Sequence variants of a minibinder against a bacterial L,D-TPase domain

The target is a bacterial L,D-TPase catalytic domain-containing protein, with the sequence: MPARAQAVAAEVGDSGAEVARVRVEKAARRVILLDAEGRPLRVFTDIQLGPAPTGPKHFEGDGRTPEGHYTIDHGNPASAYHLSLHISYPDAADRAYAAAAGRAPGGQIFLHGQPNGFGPLRAPGDWTEGCIALKNSEIEEIWQRVGDGTPIDIVP

The starting design is a minibinder of 65 residues: HLTPEEKQALRSFVREMRSKGPAGKRHMAKIIAPFVKNDEEFYQDLLRLADPSFARNLREARAAL

Modelled complex:
């Protein structure tokens, strides 16, 4: 019964202050939940990326995790990776960049958990093909605190 | 080194791969191959539990390490 944080947060406040935005720091391997003043409310470490973890995603299949300013726009509670929150890559600039090279920008970039059925295991290394993976308990916390429309900034 | 509990979880995971499509099996084989890179006995255990197509995927993924 994972519940998504709704636009109305008044009765949900068991996890602390309301999350206004998310930051992903790729080199530092962190996902940070921030309040409206930009103060860190929660830091998740040791996140996992795709096989090309450096540099912004430009093309379908490049194994890179996007960099830029996006939105968490919907969730999938029936994910193959426990829970998934969709990130709005590609934006207009991403689409234009890929089109200029005659290529597709890709898509289907999520924050998500570990593969279903892993029990206590964590998949080794950077396995996601471009998504951002966390422990299952960590994506559960994000799921509860972060609603649709929340900005997410992904930085090097 | 995996704990006995972690090994048991992985055995159960491998038994469930029969229900996955081909792309899913290939992806999951790549994910779990590192767990059996240097543990020949456990690797053979997992191959014995796997359906034929997942066993092939796991052999290929381990060999690519």
């Amino acid at each position: 019964m994972p519940a998504r944080a709704q636009a109305v947060a008044a009765e949900v406040g068991d996890s602390g202050a309301e999350v206004a935005r998310v930051r992903v720091e790729k080199a530092a391997r962190r996902v940070i939940l921030l309040d409206a003043e930009g103060r860190p409310l929660r830091v998740f470490t040791d996140i996992q990326l795709g096989p090309a973890p450096t540099g912004p995603k430009h093309f379908e299949g490049d194994g890179r995790t996007p960099e830029g300013h996006y939105t968490i726009d919907h969730g999938n509670p029936a994910s193959a990776y426990h829970l998934s929150l969709h990130i709005s890559y590609p934006d207009a600039a991403d689409r234009a960049y890929a089109a200029a090279a005659g290529r597709a920008p890709g898509g289907q970039i999520f924050l998500h958990g570990q593969p279903n059925g892993f029990g206590p295991l964590r998949a080794p290394g950077d396995w996601t093909e471009g998504c951002i993976a966390l422990k299952n308990s960590e994506i559960e916390e994000i799921w509860q605190r972060v609603g649709d429309g929340t900005p997410i900034d992904i930085v090097p | 080194h995996l704990t006995p509990e972690e090994k048991q979880a992985l055995r159960s995971f491998v038994r469930e791969m029969r229900s996955k499509g081909p792309a899913g099996k290939r992806h999951m084989a790549k994910i779990i191959a590192p767990f059996v890179k240097n543990d020949e006995e456990f690797y053979q255990d997992l191959l014995r539990l796997a359906d034929p197509s997942f066993a092939r995927n796991l052999r290929e993924a381990r060999a690519a390490l």

All structures are computed rather than measured, and each change in binding reflects how a structure prediction model rates that variant's interface.

Trial 1 makes the mutation I31Y in the binder's second helix, and the result is a predicted loss in binding. The original isoleucine rests against target residues F118, A123 and W127, whereas the tyrosine variant cannot be placed reliably on the target. A rigid ring with a polar tip may fit poorly into this nonpolar patch. The starting design remains the parent sequence, the best design so far and the basis for the next mutation.

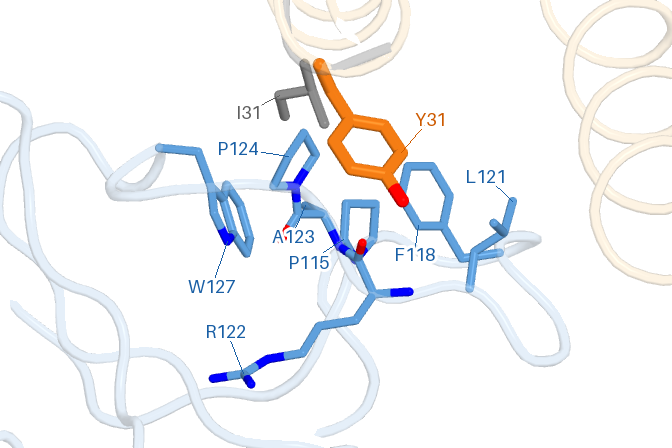
I31Y laid onto the parent's pose near target F118, A123 and W127, with the old side chain in gray, the new one in orange and target residues in blue. Throughout, dashed lines are the polar contacts of just the one model drawn; the discussion ignores those that don't recur across predictions.

Trial 2 places phenylalanine at the same position, I31F, and is computed to be unfavorable. Again no dependable complex replaces the isoleucine's packing on target F118, A123 and W127. Because phenylalanine lacks the hydroxyl of tyrosine, the shared difficulty is probably the bulk and flat shape of the ring.

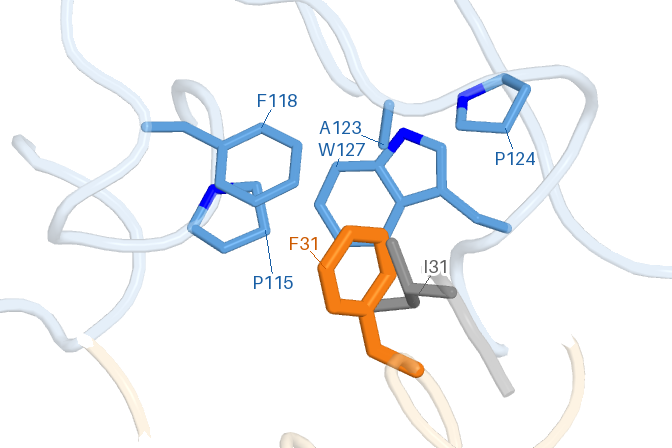
I31F beside target residues F118, A123 and W127.

In trial 3, I31M and P34Y are made together in the second helix, and their predicted effect is negative. In the parent sequence, P34 lies against target P124, next to the patch covered by I31. The variant's binding mode is uncertain, so the loss cannot be assigned to either mutation.

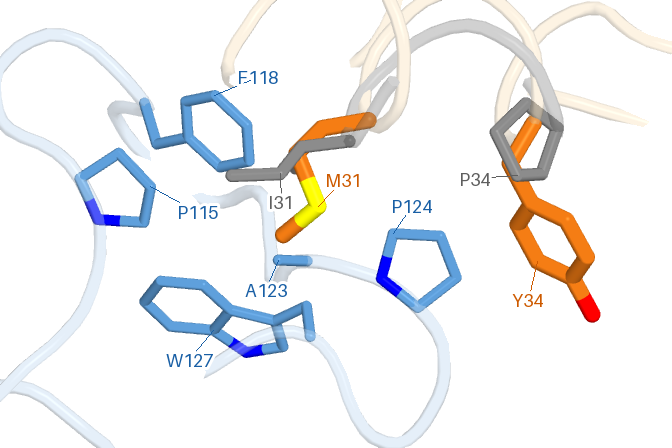
I31M and P34Y laid onto the parent's pose, with target F118, P124 and W127.

Trial 4 combines F13I in the first helix with R48Q in the third, giving a large predicted gain. I13 packs against target G117 and F118, as the phenylalanine did, and position 48 has no consistent contact before or after. Elsewhere, binder H27 gains packing on target W127, and binder M28 trades target P115 for F118. A smaller side chain at 13 plausibly lets the helices settle better around this target loop, although the trial does not separate the mutations. Both enter the parent sequence.

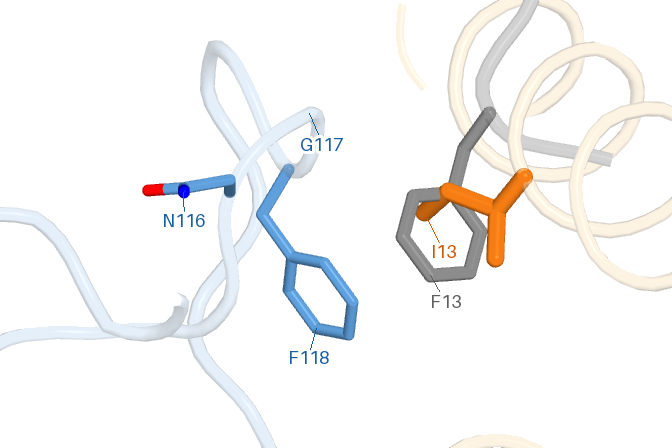
F13I next to target residues N116, G117 and F118.

Trial 5 introduces F35Y in the second helix and is expected to reduce affinity sharply. F35 lies against target F118, L121 and P124, all nonpolar, while the tyrosine variant has no well-defined bound position. The only addition is a hydroxyl group, which suggests that the site lacks either the room for it or a hydrogen-bonding partner.

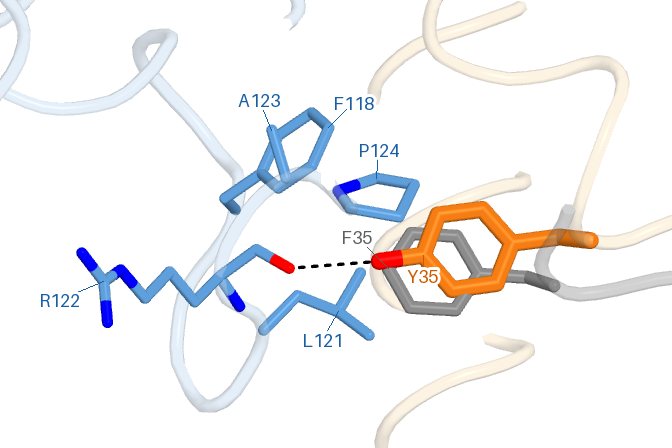
F35Y among target residues F118, L121 and P124.

The mutation in trial 6, A9I in the first helix, is computed to be favorable. The alanine only grazes target G117, F118 and L121, but the isoleucine reaches far enough to pack against F118 and P120. The larger aliphatic side chain probably buries nonpolar surface that a methyl group leaves uncovered. A9I is carried forward in the parent sequence.

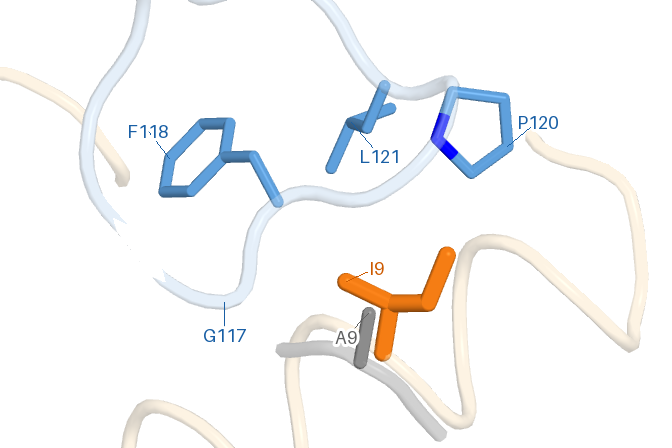
A9I facing target residues G117, F118, P120 and L121.

Trial 7 pairs E6D with L10K, a turn apart on the first helix, and produces a large predicted loss. Both original residues lean on target L121, and the variant yields no trustworthy complex. Putting a charged lysine where leucine meets leucine is a likely cost, though the shorter acid at position 6 could contribute.

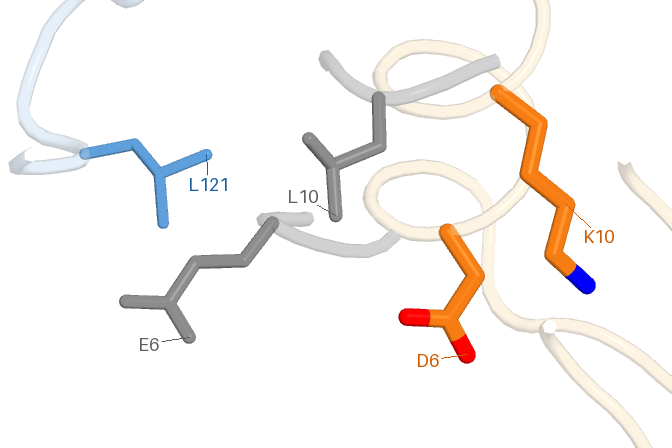
E6D and L10K laid onto the parent's pose beside target L121.

For E6L with H27R, in trial 8, the predicted effect is strongly negative. In the parent sequence, E6 touches target L121, while H27 on the second helix packs against target W127 and E129 and hydrogen-bonds to the W127 backbone. The variant's placement is too uncertain to give new contacts. Arginine might seem a natural partner for E129, but its length could be awkward here, and its effect cannot be separated from that of E6L.

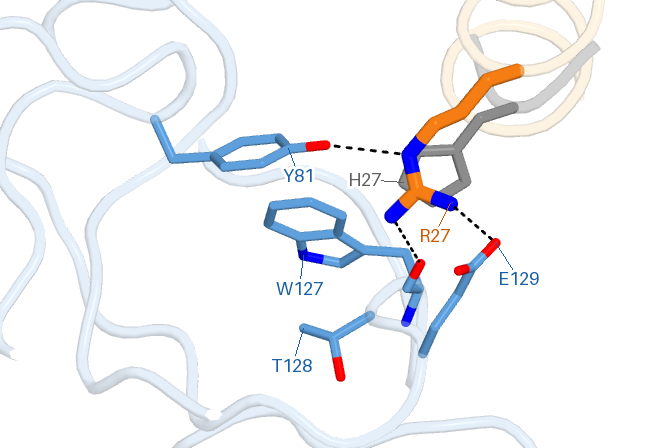
H27R near target residues Y81, W127 and E129.

Trial 9 puts aromatic residues on the first helix, E6F and I13W, and is computed to be highly unfavorable. The contacts of E6 with target L121 and of I13 with target F118 give way to an unresolved binding mode. Crowding by tryptophan would agree with trial 4, where the predicted gain accompanies a smaller residue at 13, but E6F may also be responsible.

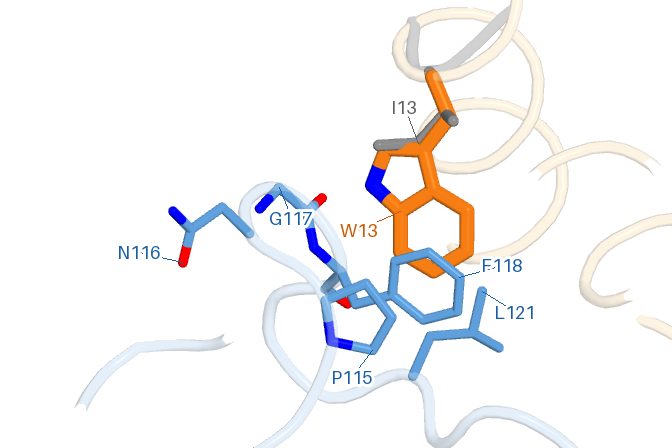
I13W laid onto the parent's pose, with target N116, G117 and F118.

In trial 10, L2V and I31M leave predicted binding about the same. Position 2, in the binder's N-terminal loop, goes from brushing target L121 to making no regular contact. M31 keeps target W127 and exchanges F118 and A123 for P115. Binder I32 picks up target F118, while H27 loses its contacts with target W127 and E129, including the hydrogen bond. Flexible methionine thus seems tolerable at 31, which casts suspicion on P34Y in trial 3, although the parent sequence differs there. Neither mutation is retained.

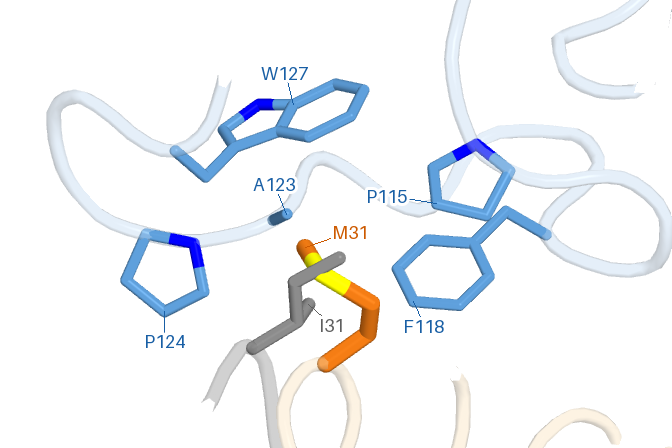
I31M beside target residues P115, F118, A123 and W127.

Trial 11, with E6A and I9P, is expected to reduce affinity greatly. The mutations replace side chains that meet target L121 and target F118 and P120, respectively, and no reliable complex emerges. Proline lacks the backbone amide hydrogen that a helix uses, so it may distort the first helix, while alanine at 6 may be too short to cover L121.

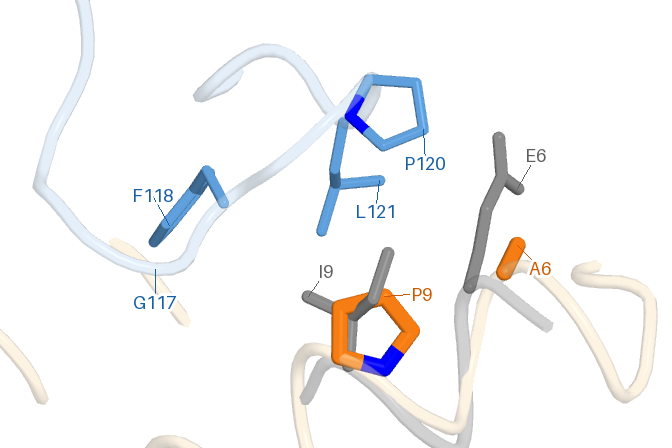
I9P and E6A laid onto the parent's pose near target F118, P120 and L121.

Trial 12 makes G24M in the second helix, with an essentially neutral predicted effect. The glycine has no lasting contact, and the methionine only skims target A80 and Y81. Binder H27 also loses its hydrogen bond to the target W127 backbone. Position 24 appears to lie at the rim of the interface, where extra bulk fits but adds little. The parent sequence is unchanged.

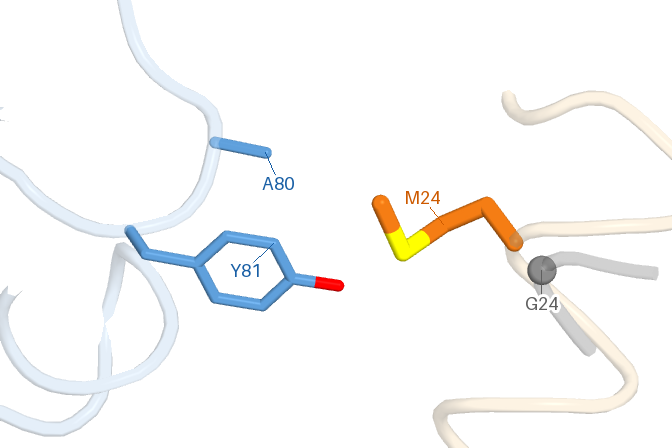
G24M next to target residues A80 and Y81.

Combining I9F with H27R in trial 13 brings a large predicted loss. In the parent sequence, I9 meets target F118 and P120, and H27 meets target W127 and E129; the variant cannot be positioned with confidence. This trial and trial 8 share both H27R and their outcome, which makes the arginine suspect, but a ring at 9 could also be too bulky.

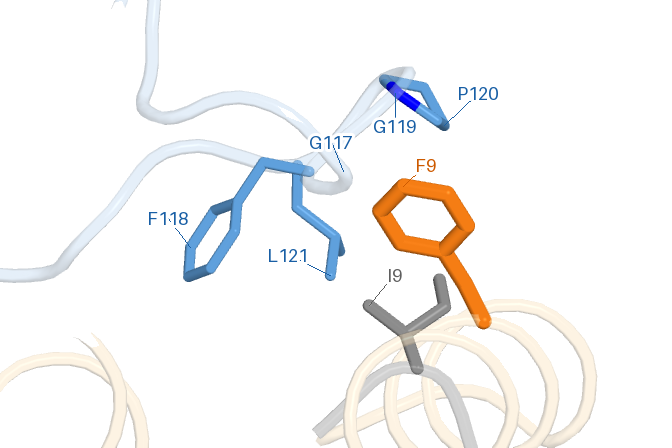
I9F facing target residues F118, P120 and L121.

Trial 14 introduces E6D and H27N, and computed binding is little changed. D6 still packs against target L121. N27 gives up the histidine's hydrogen bond to target W127 and its packing on W127 and E129, and only lightly touches target Y81. Nearby, binder I31 shifts from target F118 to P115, while binder I32 gains target F118 and binder F35 gains target A123, perhaps in compensation. The tolerance of aspartate here points to L10K as the likelier cause in trial 7. The parent sequence stays as it is.

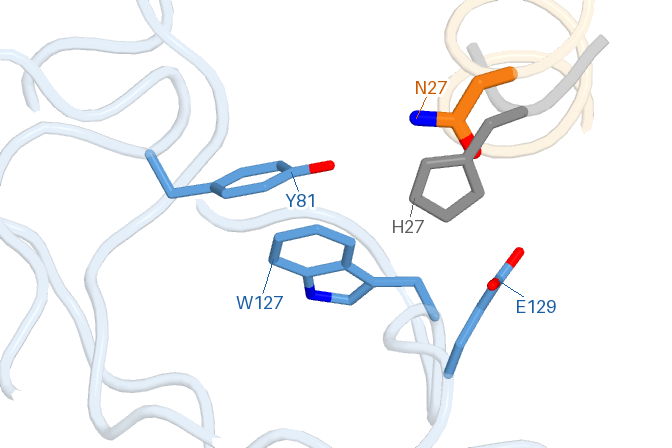
H27N near target residues Y81, W127 and E129.

In trial 15, I31R and F35S are computed to be strongly unfavorable. Between them, I31 and F35 cover target F118, L121, A123, P124 and W127, and without them no credible bound arrangement is found. A charged residue and a small polar one presumably strip the second helix of much of its hydrophobic face, though their separate shares are unknown.

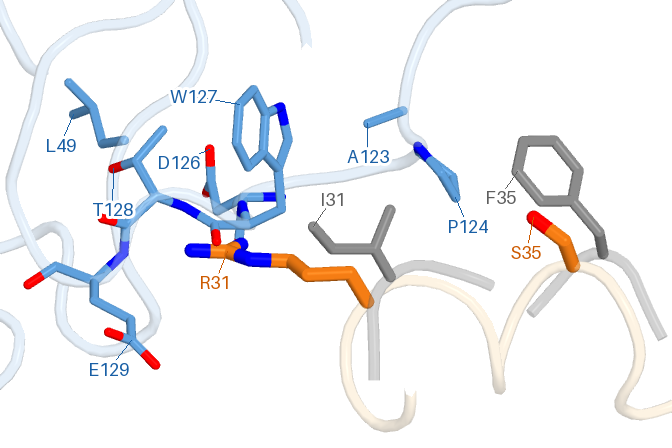
I31R and F35S laid onto the parent's pose, with target A123, P124, W127 and E129.

Trial 16 makes M28Y and F35L, both in the second helix, for a large predicted loss. Y28 keeps the methionine's contact with target F118, adds P115 and hydrogen-bonds to the backbone of N116. L35 retains target F118 and P124 but no longer reaches L121, and binder H27 loses its hydrogen bond to target W127 and its packing on E129. The new contacts apparently fail to offset the disturbance, but either mutation could be its source.

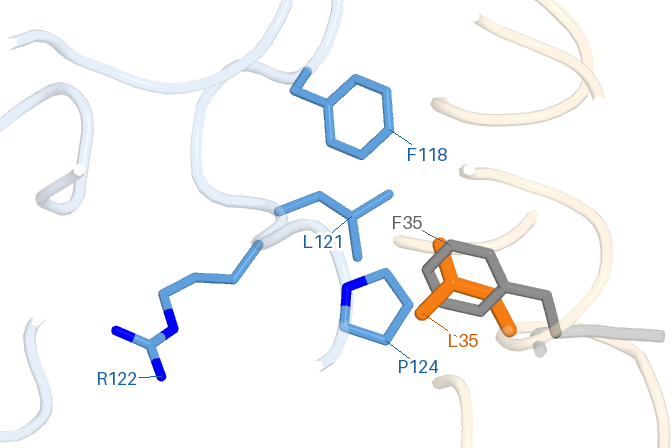
F35L among target residues F118, L121 and P124.

Trial 17 joins I13V to G24M and is expected to enhance affinity. Where I13 in the parent sequence contacts target F118, V13 fits against both G117 and F118, and binder M28 gains target P115. M24 again only brushes target A80 and Y81. Since G24M alone is neutral on the same parent, the valine is the likelier contributor, perhaps by allowing a closer approach to the target loop, though the mutations may cooperate. Both pass into the parent sequence.

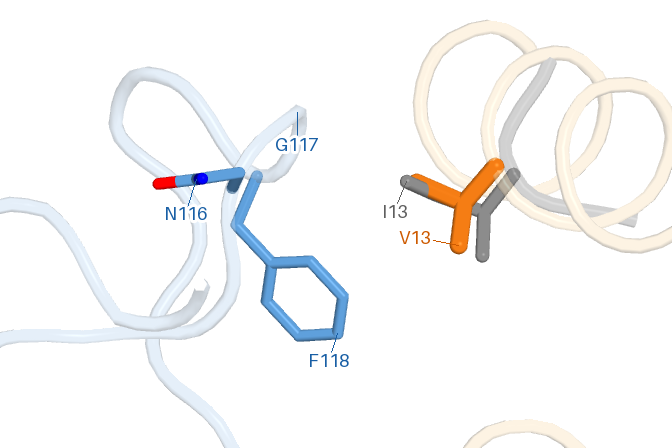
I13V next to target residues N116, G117 and F118.

With F35V, in trial 18, the predicted effect is strongly negative. The phenylalanine spans target L121 and P124, whereas the valine variant has no settled position on the target. Valine is hydrophobic but probably too short to bridge these residues. Together with F35Y, this suggests a site sensitive to both size and polarity.

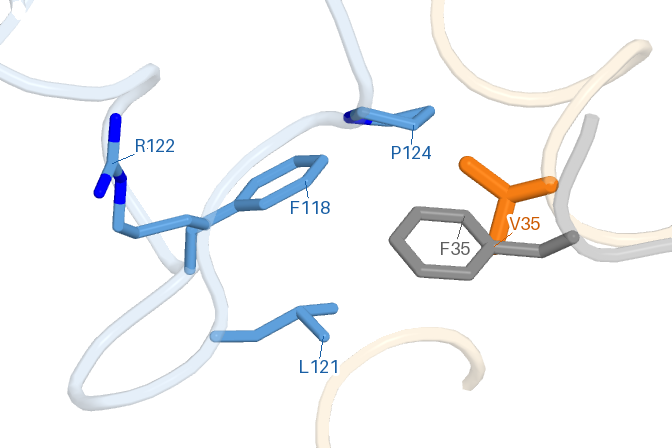
F35V with target residues F118, L121 and P124.

Trial 19 makes I9A and E16Q in the first helix and gives a predicted loss. The packing of I9 on target F118, P120 and L121 dwindles to glancing contact with G117, F118 and L121, while position 16 makes no sustained contact as either residue. This mirrors trial 6, so the shortened side chain at 9 is the probable cause. Neither mutation is kept.

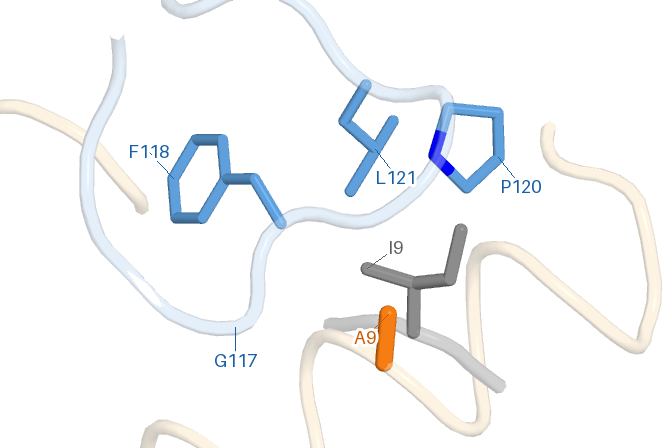
I9A facing target residues G117, F118, P120 and L121.

The best design overall is that of trial 17, which carries A9I, F13V, G24M and R48Q. It has a confidently modelled interface and shows a large predicted gain over the start.

Its sequence is: HLTPEEKQILRSVVREMRSKGPAMKRHMAKIIAPFVKNDEEFYQDLLQLADPSFARNLREARAAL

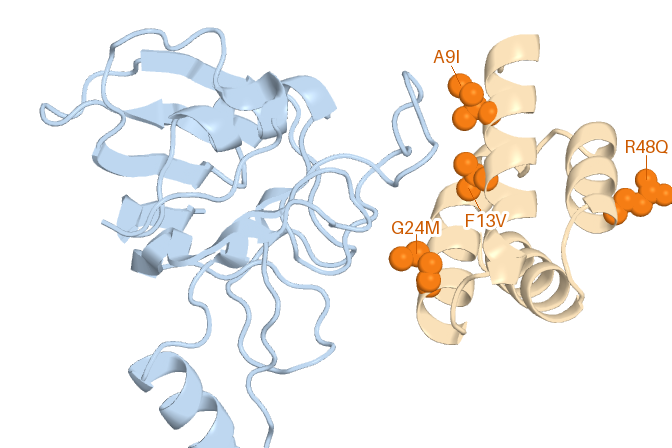
The final complex, with the target in pale blue, the binder in pale orange and the side chains that differ from the start as orange spheres.

The predictions favor a binder that presents closely sized hydrophobic side chains to the target loops around F118, L121, P124 and W127. On the binder's first helix, they favor isoleucine over alanine at 9, against target F118, P120 and L121, and a small branched residue such as valine at 13, against target G117 and F118. Binder L10 and E6 cover target L121, and aspartate appears acceptable at 6. On the second helix, they favor phenylalanine at 35, against target L121 and P124, and a nonaromatic hydrophobic residue at 31, where isoleucine meets target F118, A123 and W127. Binder M28 and P34 extend this face. H27 packs against target Y81, W127 and E129 and hydrogen-bonds to Y81 in the final model, although asparagine seems tolerated in its place.

The clearest changes to avoid, each computed to be unfavorable alone, are phenylalanine or tyrosine at binder position 31 and tyrosine or valine at 35. Proline or phenylalanine at 9, lysine at 10, tryptophan at 13, and arginine at 27 or 31 are also suspect, though only from paired mutations. Overall, the predictions favor filling the gap at 9, limiting bulk at 13, and preserving the nonpolar fit of 31 and 35.